User: The target is a DUF4274 domain-containing protein from Bacillota: MVYNDLRSKLNEYNWDDGFEIPKQILAAPSCDLALALEIFYLSDGYAFLDDSTKTTDLKEWGKFIAVLYDDILNDKFPKTSTAFEIPLSQVQKYKLQKKGISKNFLTDL

The starting design is an 82-residue minibinder: SEELKKEARELAERIIKDLEKLKKAGKLNVKNVKEVVRKHKGEIKEYVPYIDFAEFMAELRERGLRNLATMVAAYVDKVGRQ

Here is the predicted structure of the unmutated complex.
Amino acid sequence: MVYNDLRSKLNEYNWDDGFEIPKQILAAPSCDLALALEIFYLSDGYAFLDDSTKTTDLKEWGKFIAVLYDDILNDKFPKTSTAFEIPLSQVQKYKLQKKGISKNFLTDL
Amino acid sequence: SEELKKEARELAERIIKDLEKLKKAGKLNVKNVKEVVRKHKGEIKEYVPYIDFAEFMAELRERGLRNLATMVAAYVDKVGRQ
């Protein structure tokens, strides 16, 4: 599946439908770091990084987001020319940096 | 100042209600969410300095919009700063 098809699939995906479509996108060979980071933040990845916003044992979300977090942390997605602006304020980024969160999640592409 | 904060909370409520309509219709996708935010562009530009984004994200999470909470807040902030 080519990159533009992955982008369209993500843009039309209903976020109430679980994580199977996001998993398919992330498994595709053309999925790059920018797309993976976008999916991470669309899946409320900030709550996973911040930890202080976790309120429940969301088993499906928790499994999905922990795997995606580890994959991004371990550089499993190729870095390309695709741009992505991290959707966090400077204050949010600073707080996460102080907590030791990797720049993989905080640096604009 | 208190009146502007009240207006900002009412704007946030209108945005959340539009997103809840998308959720009920099975259309809660990035394309439609961005369109909802753009629909409110004029008000967002006026009130973005008065939006409590931590409260906004918390309300999104409480109302079944958890997955998108951070991204919606970022879209609103970005549109307001254009």

How does it sit?

Expert: Every structure and binding effect here is computed, not measured. The binder's L28, in a loop, and V30 and K31, in helix 2, hydrogen-bond through their backbones to the target stretch containing N11, N14 and W15. Helix 4 lies across target W15, Y41, L42, D44, Y46 and P87. Binder K23, R61 and K78 form salt bridges with target D16, D44 and E85, respectively. This design is the reference until a variant beats it.

User: Does L to A at position 28 make this a better binder?

Expert: No, a far worse one is predicted. L28's backbone bonds to target N14 and W15, but the alanine variant has no reliable placement. The larger side chain may hold the loop in shape.

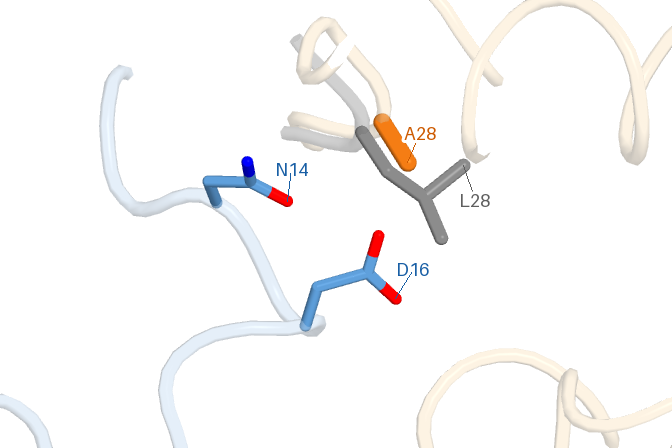
L to A at position 28 near target N14 and D16, with the old side chain gray, the new orange and target residues blue. Only one of the repeated predictions is pictured each time, with dashes for its possible hydrogen bonds; a bond that most other predictions lack is treated as absent in the text.

User: Do R to L at 61, A to T at 74 and K to Q at 78 make it bind better?

Expert: No, predicted binding is much worse, with no dependable pose. The swaps remove the charges that paired with target D44 and E85 and add bulk beside target P87. Any of these could contribute.

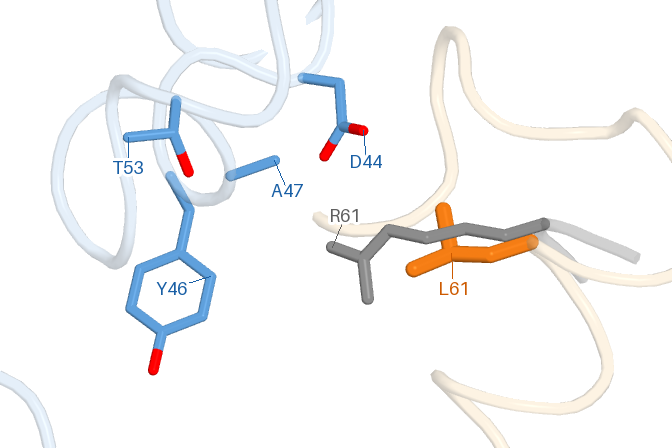
R to L at position 61, with target D44, Y46 and A47.

User: Does the variant with N to G at 29 bind less well than the reference?

Expert: Yes, far less well in the prediction. N29 rests against target N11 and E12, whereas the glycine variant cannot be placed with confidence. Glycine may leave this loop too flexible.

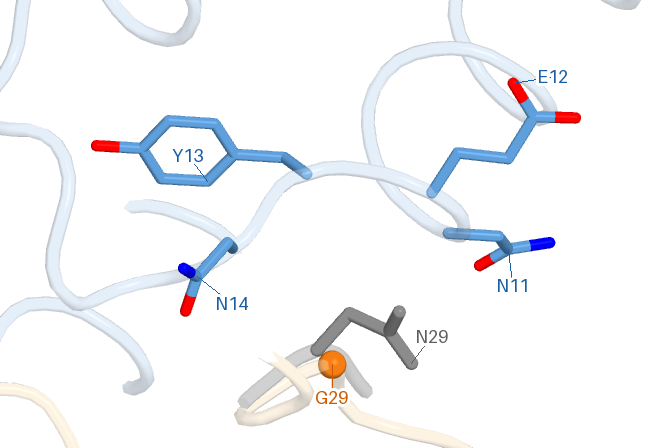
N to G at position 29, with target N11 and E12.

User: Is binding enhanced by K to R at 5, R to K at 66 and M to F at 71?

Expert: Yes, predicted binding is enhanced, and this becomes the reference. In helix 4, K66 gains a salt bridge to target D44 and touches target W61 instead of L58. F71 keeps target L42 but loses Y41 and P87, while position 5 makes no lasting contact. Binder G26 and N67 gain backbone bonds to target N14 and S43, and K78 loses its bridge. The new charge pair plausibly helps, but no swap is isolated.

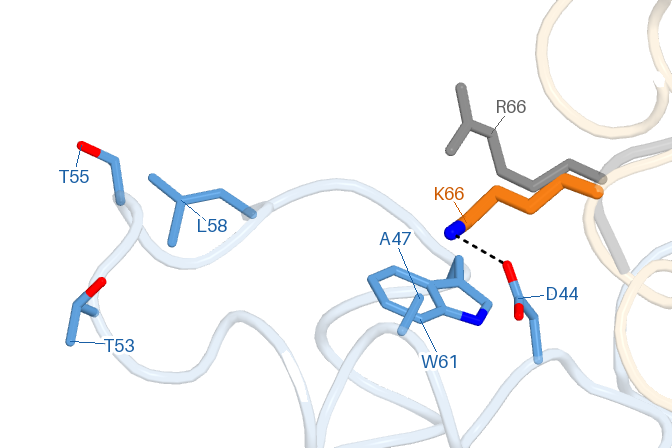
R to K at position 66, with target D44, L58 and W61.

User: Do L to F at 28, V to S at 30 and K to T at 31 weaken or strengthen the association?

Expert: They are predicted to weaken it greatly, leaving no credible pose. All three positions supplied backbone bonds, and V30 also leaned on target N11 and L42. Polar serine may suit that leucine poorly, or the segment may change shape.

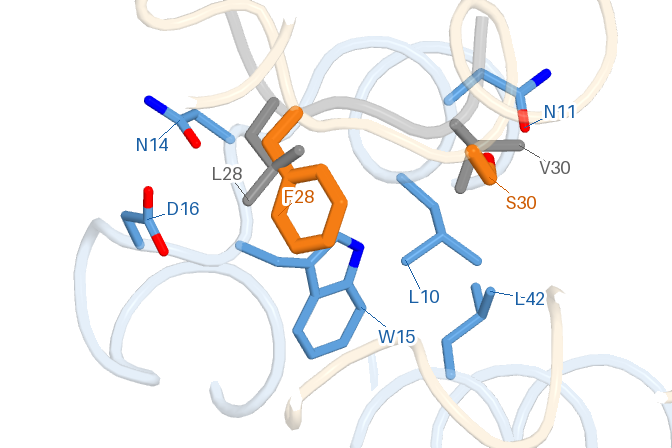
L to F at 28 and V to S at 30, with target N11, W15 and L42.

User: Do K to F at 66, L to P at 68 and T to R at 70 make a better binder?

Expert: No, a much worse one is expected. F66 touches target L58 but gives up the D44 salt bridge. R70 makes its own bridge there, replacing threonine's hydrogen bond. P68 keeps target W15 but loses L42, and binder L28 and N67 shed backbone bonds. Proline may distort helix 4, though its share is unknown.

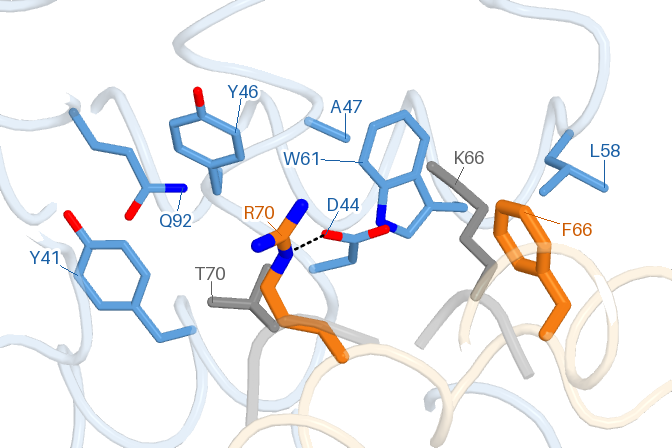
T to R at 70 and K to F at 66, with target D44, Y46 and L58.

User: With K to Y at 27, L to N at 28 and K to V at 66, does it bind less well?

Expert: Yes, it is predicted to bind less well. Position 27 only grazes target N14 either way. N28 keeps the backbone bond to target W15 and bonds to D16 instead of N14. V66 merely brushes target D44, so the missing salt bridge may be part of the cost.

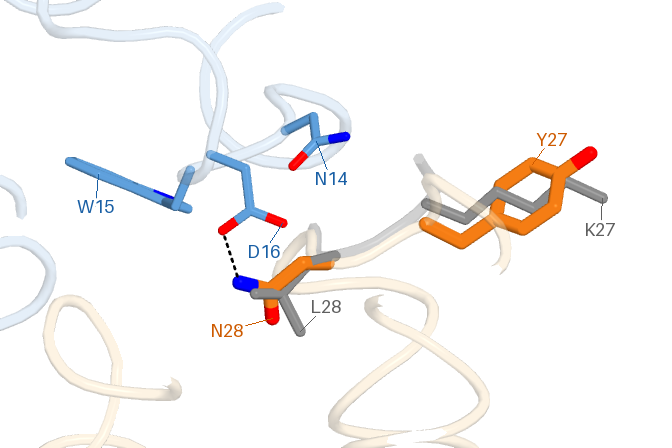
L to N at 28 and K to Y at 27, with target N14, W15 and D16.

User: Is binding enhanced by I to L at 15, N to T at 29 and T to R at 70?

Expert: No, predicted binding is sharply diminished, and the placement is uncertain. N29 lay against target E12 and Y13, while T70 bonded to target D44 and touched Y46. I15 had no regular target contact. Branching at 29 or bulk at 70 might interfere.

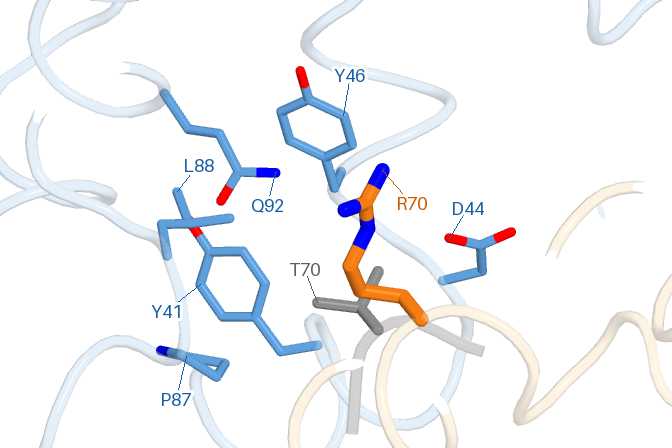
T to R at position 70, with target D44, Y46 and P87.

User: Do N to S at 29, E to K at 59 and F to M at 71 weaken or strengthen the association?

Expert: They strengthen it in the prediction, and all three enter the reference. S29 keeps target E12 but loses Y13, M71 meets target L42 as phenylalanine did, and position 59 has no stable contact. Binder T70 trades target Y46 and its D44 hydrogen bond for P87, and N67 loses its bond to target S43. These contacts don't explain the gain.

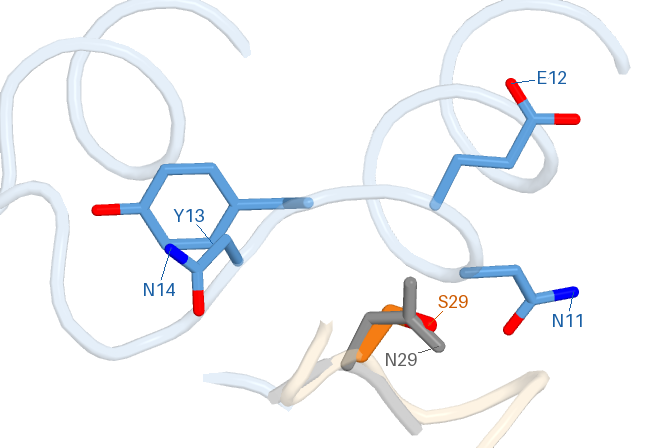
N to S at position 29, with target E12 and Y13.

User: Do S to K at 29, L to Q at 68 and Y to V at 75 make a better binder?

Expert: No, a far worse one is predicted, without a trustworthy pose. S29 touched target E12, L68 lay against target W15, and Y75 had no consistent contact. Lysine's opposite charge to E12 does not rescue the variant, and polar glutamine may be a poor partner for the tryptophan ring.

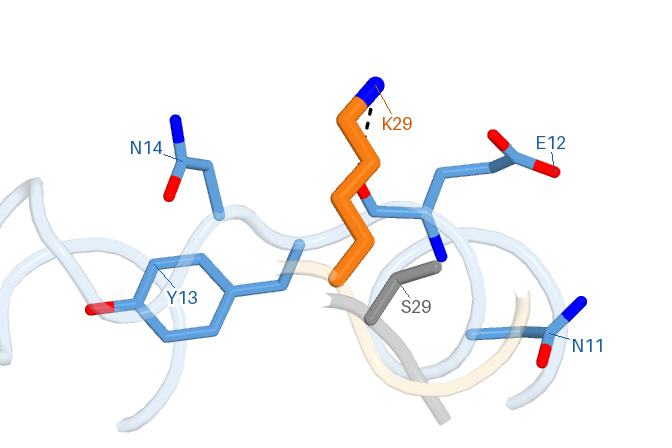
S to K at position 29, with target E12 and Y13.

User: Do K to D at 23, L to A at 28 and S to T at 29 improve binding?

Expert: No, computed binding falls steeply, and no clear arrangement emerges. In helix 1, aspartate replaces the salt bridge to target D16 with likely repulsion. Threonine adds a branch beside target E12, and alanine at 28 was already damaging alone.

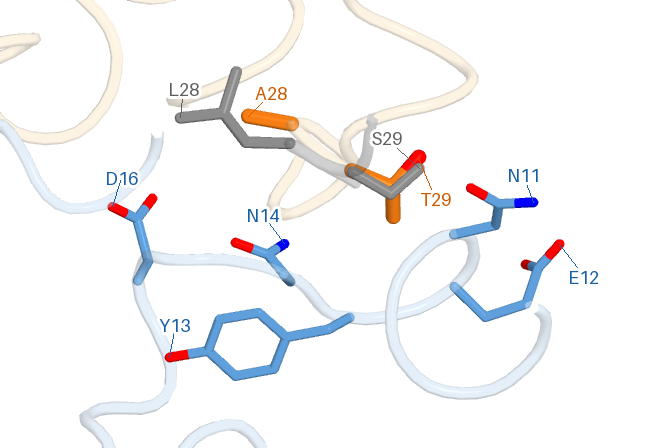
S to T at 29 and L to A at 28, with target E12, N14 and D16.

User: With S to T at 29, K to R at 66 and M to F at 71, does it bind less well?

Expert: Yes, weaker binding is predicted. T29 adds target Y13, R66 keeps the bridge to target D44 while adding L58 and W61, and F71 still meets target L42. Binder T70 shifts from target P87 to Y46. The broader contact brings no benefit, and the cause is unclear.

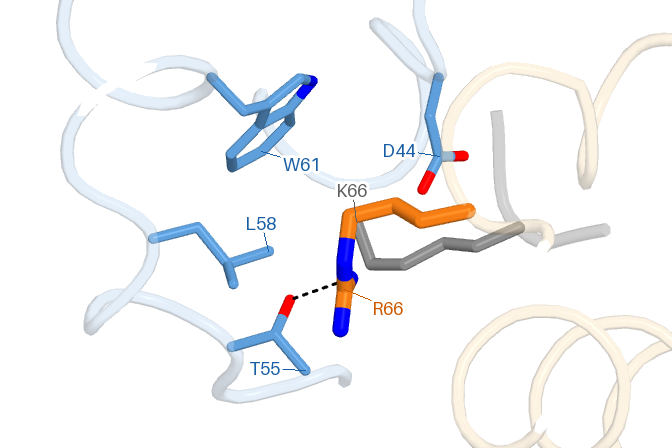
K to R at position 66, with target D44, L58 and W61.

User: Is binding enhanced by G to V at 26, L to V at 68 and M to W at 71?

Expert: No, modelled binding is greatly diminished, with no convincing pose. G26's backbone bonded to target N14, L68 met target W15, and M71 met target L42. Valine could strain the loop or fall short of W15, and tryptophan could crowd L42.

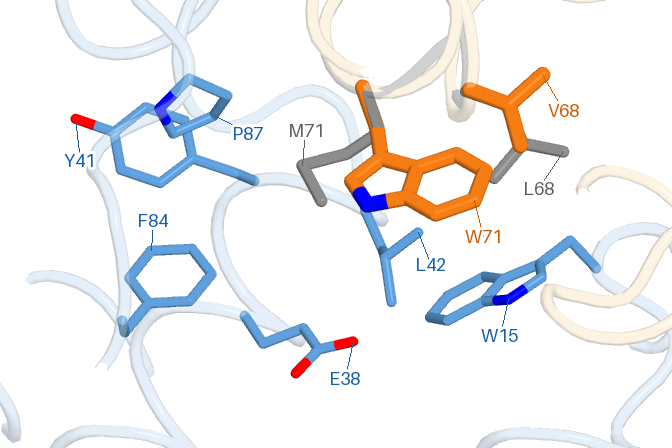
M to W at 71 and L to V at 68, laid onto the reference's pose, with target W15, Y41 and L42.

User: Does L to F at 68 weaken or strengthen the association?

Expert: It is predicted to weaken it severely. F68 reaches target L42 as well as W15, but binder L28 loses its bond to target N14, and K66 its bridge to target D44. The rigid ring may wedge the surfaces apart.

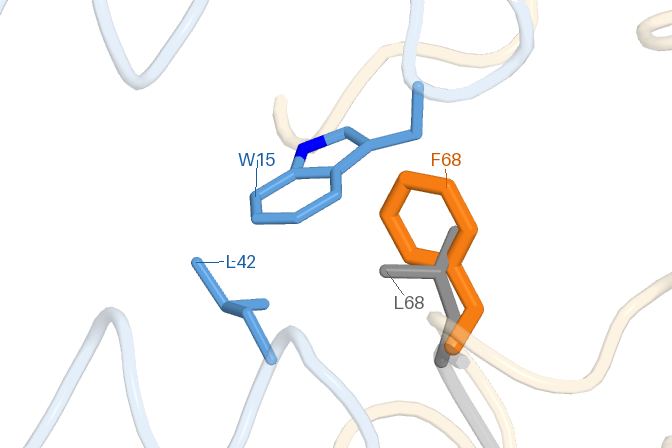
L to F at position 68, with target W15 and L42.

User: Does L to M at 68 make a better binder?

Expert: Yes, it is predicted to, and M68 joins the reference. Methionine also adds target L42 to the W15 contact, but the surrounding bonds survive. Its flexible, unbranched chain probably fits where the ring cannot.

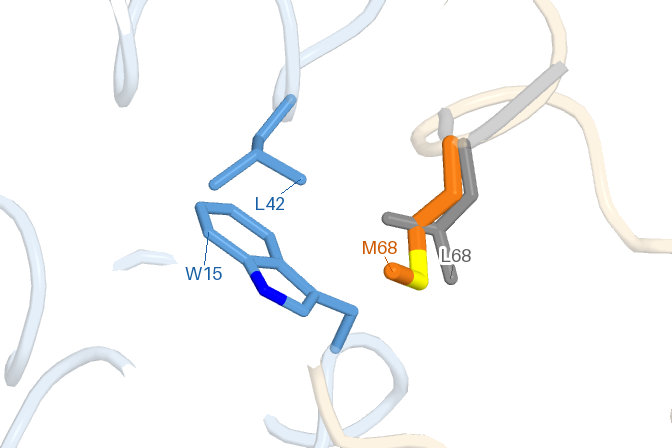
L to M at position 68, with target W15 and L42.

User: Does L to S at 28 make it bind the target better?

Expert: No, expected binding is far worse, and the pose is unresolved. As with alanine, a small side chain may fail to support the backbone that bonds to target N14 and W15.

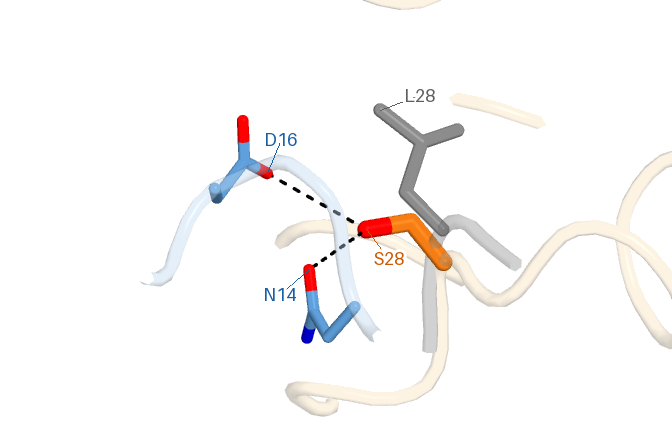
L to S at position 28, with target N14 and D16.

User: Which design is best overall?

Expert: The current reference, predicted to bind far better than the start: SEELRKEARELAERIIKDLEKLKKAGKLSVKNVKEVVRKHKGEIKEYVPYIDFAEFMAKLRERGLKNMATMVAAYVDKVGRQ

It carries K to R at 5, N to S at 29, E to K at 59, R to K at 66 and L to M at 68, and its interface is modelled with confidence.

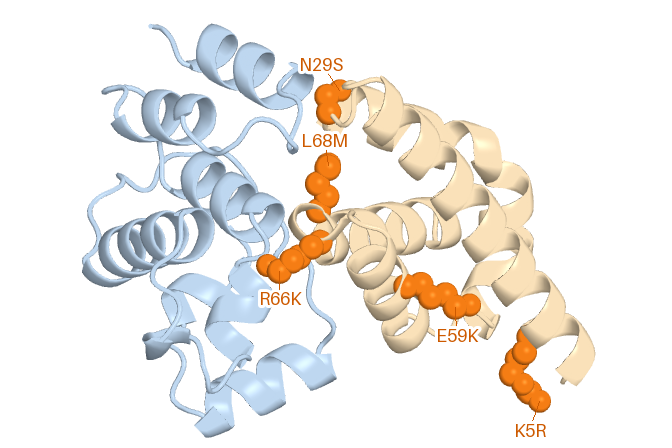
The final complex, with the target pale blue, the binder pale orange and side chains that differ from the start as orange spheres.

User: What does this target want from a binder?

Expert: The predictions favor backbone bonds from binder G26, L28, V30 and K31 to target N11, N14 and W15, with leucine kept at 28 and a small polar residue at 29. On helix 4, they favor flexible hydrophobic side chains: most clearly M68 against target W15 and L42, and less certainly M71 against target Y41, L42, F84 and P87. Alongside these, N67 bonds to the target's backbone, and compact T70 and A74 cover target P87. Positive charges meet the target's acids, K23 at target D16 and R61 and K66 at target D44.

Single swaps argue against alanine or serine at 28, glycine at 29 and phenylalanine at 68. Removing those positive charges, or putting proline or a polar residue at 68, also looks unfavorable, though that evidence comes only from combined swaps.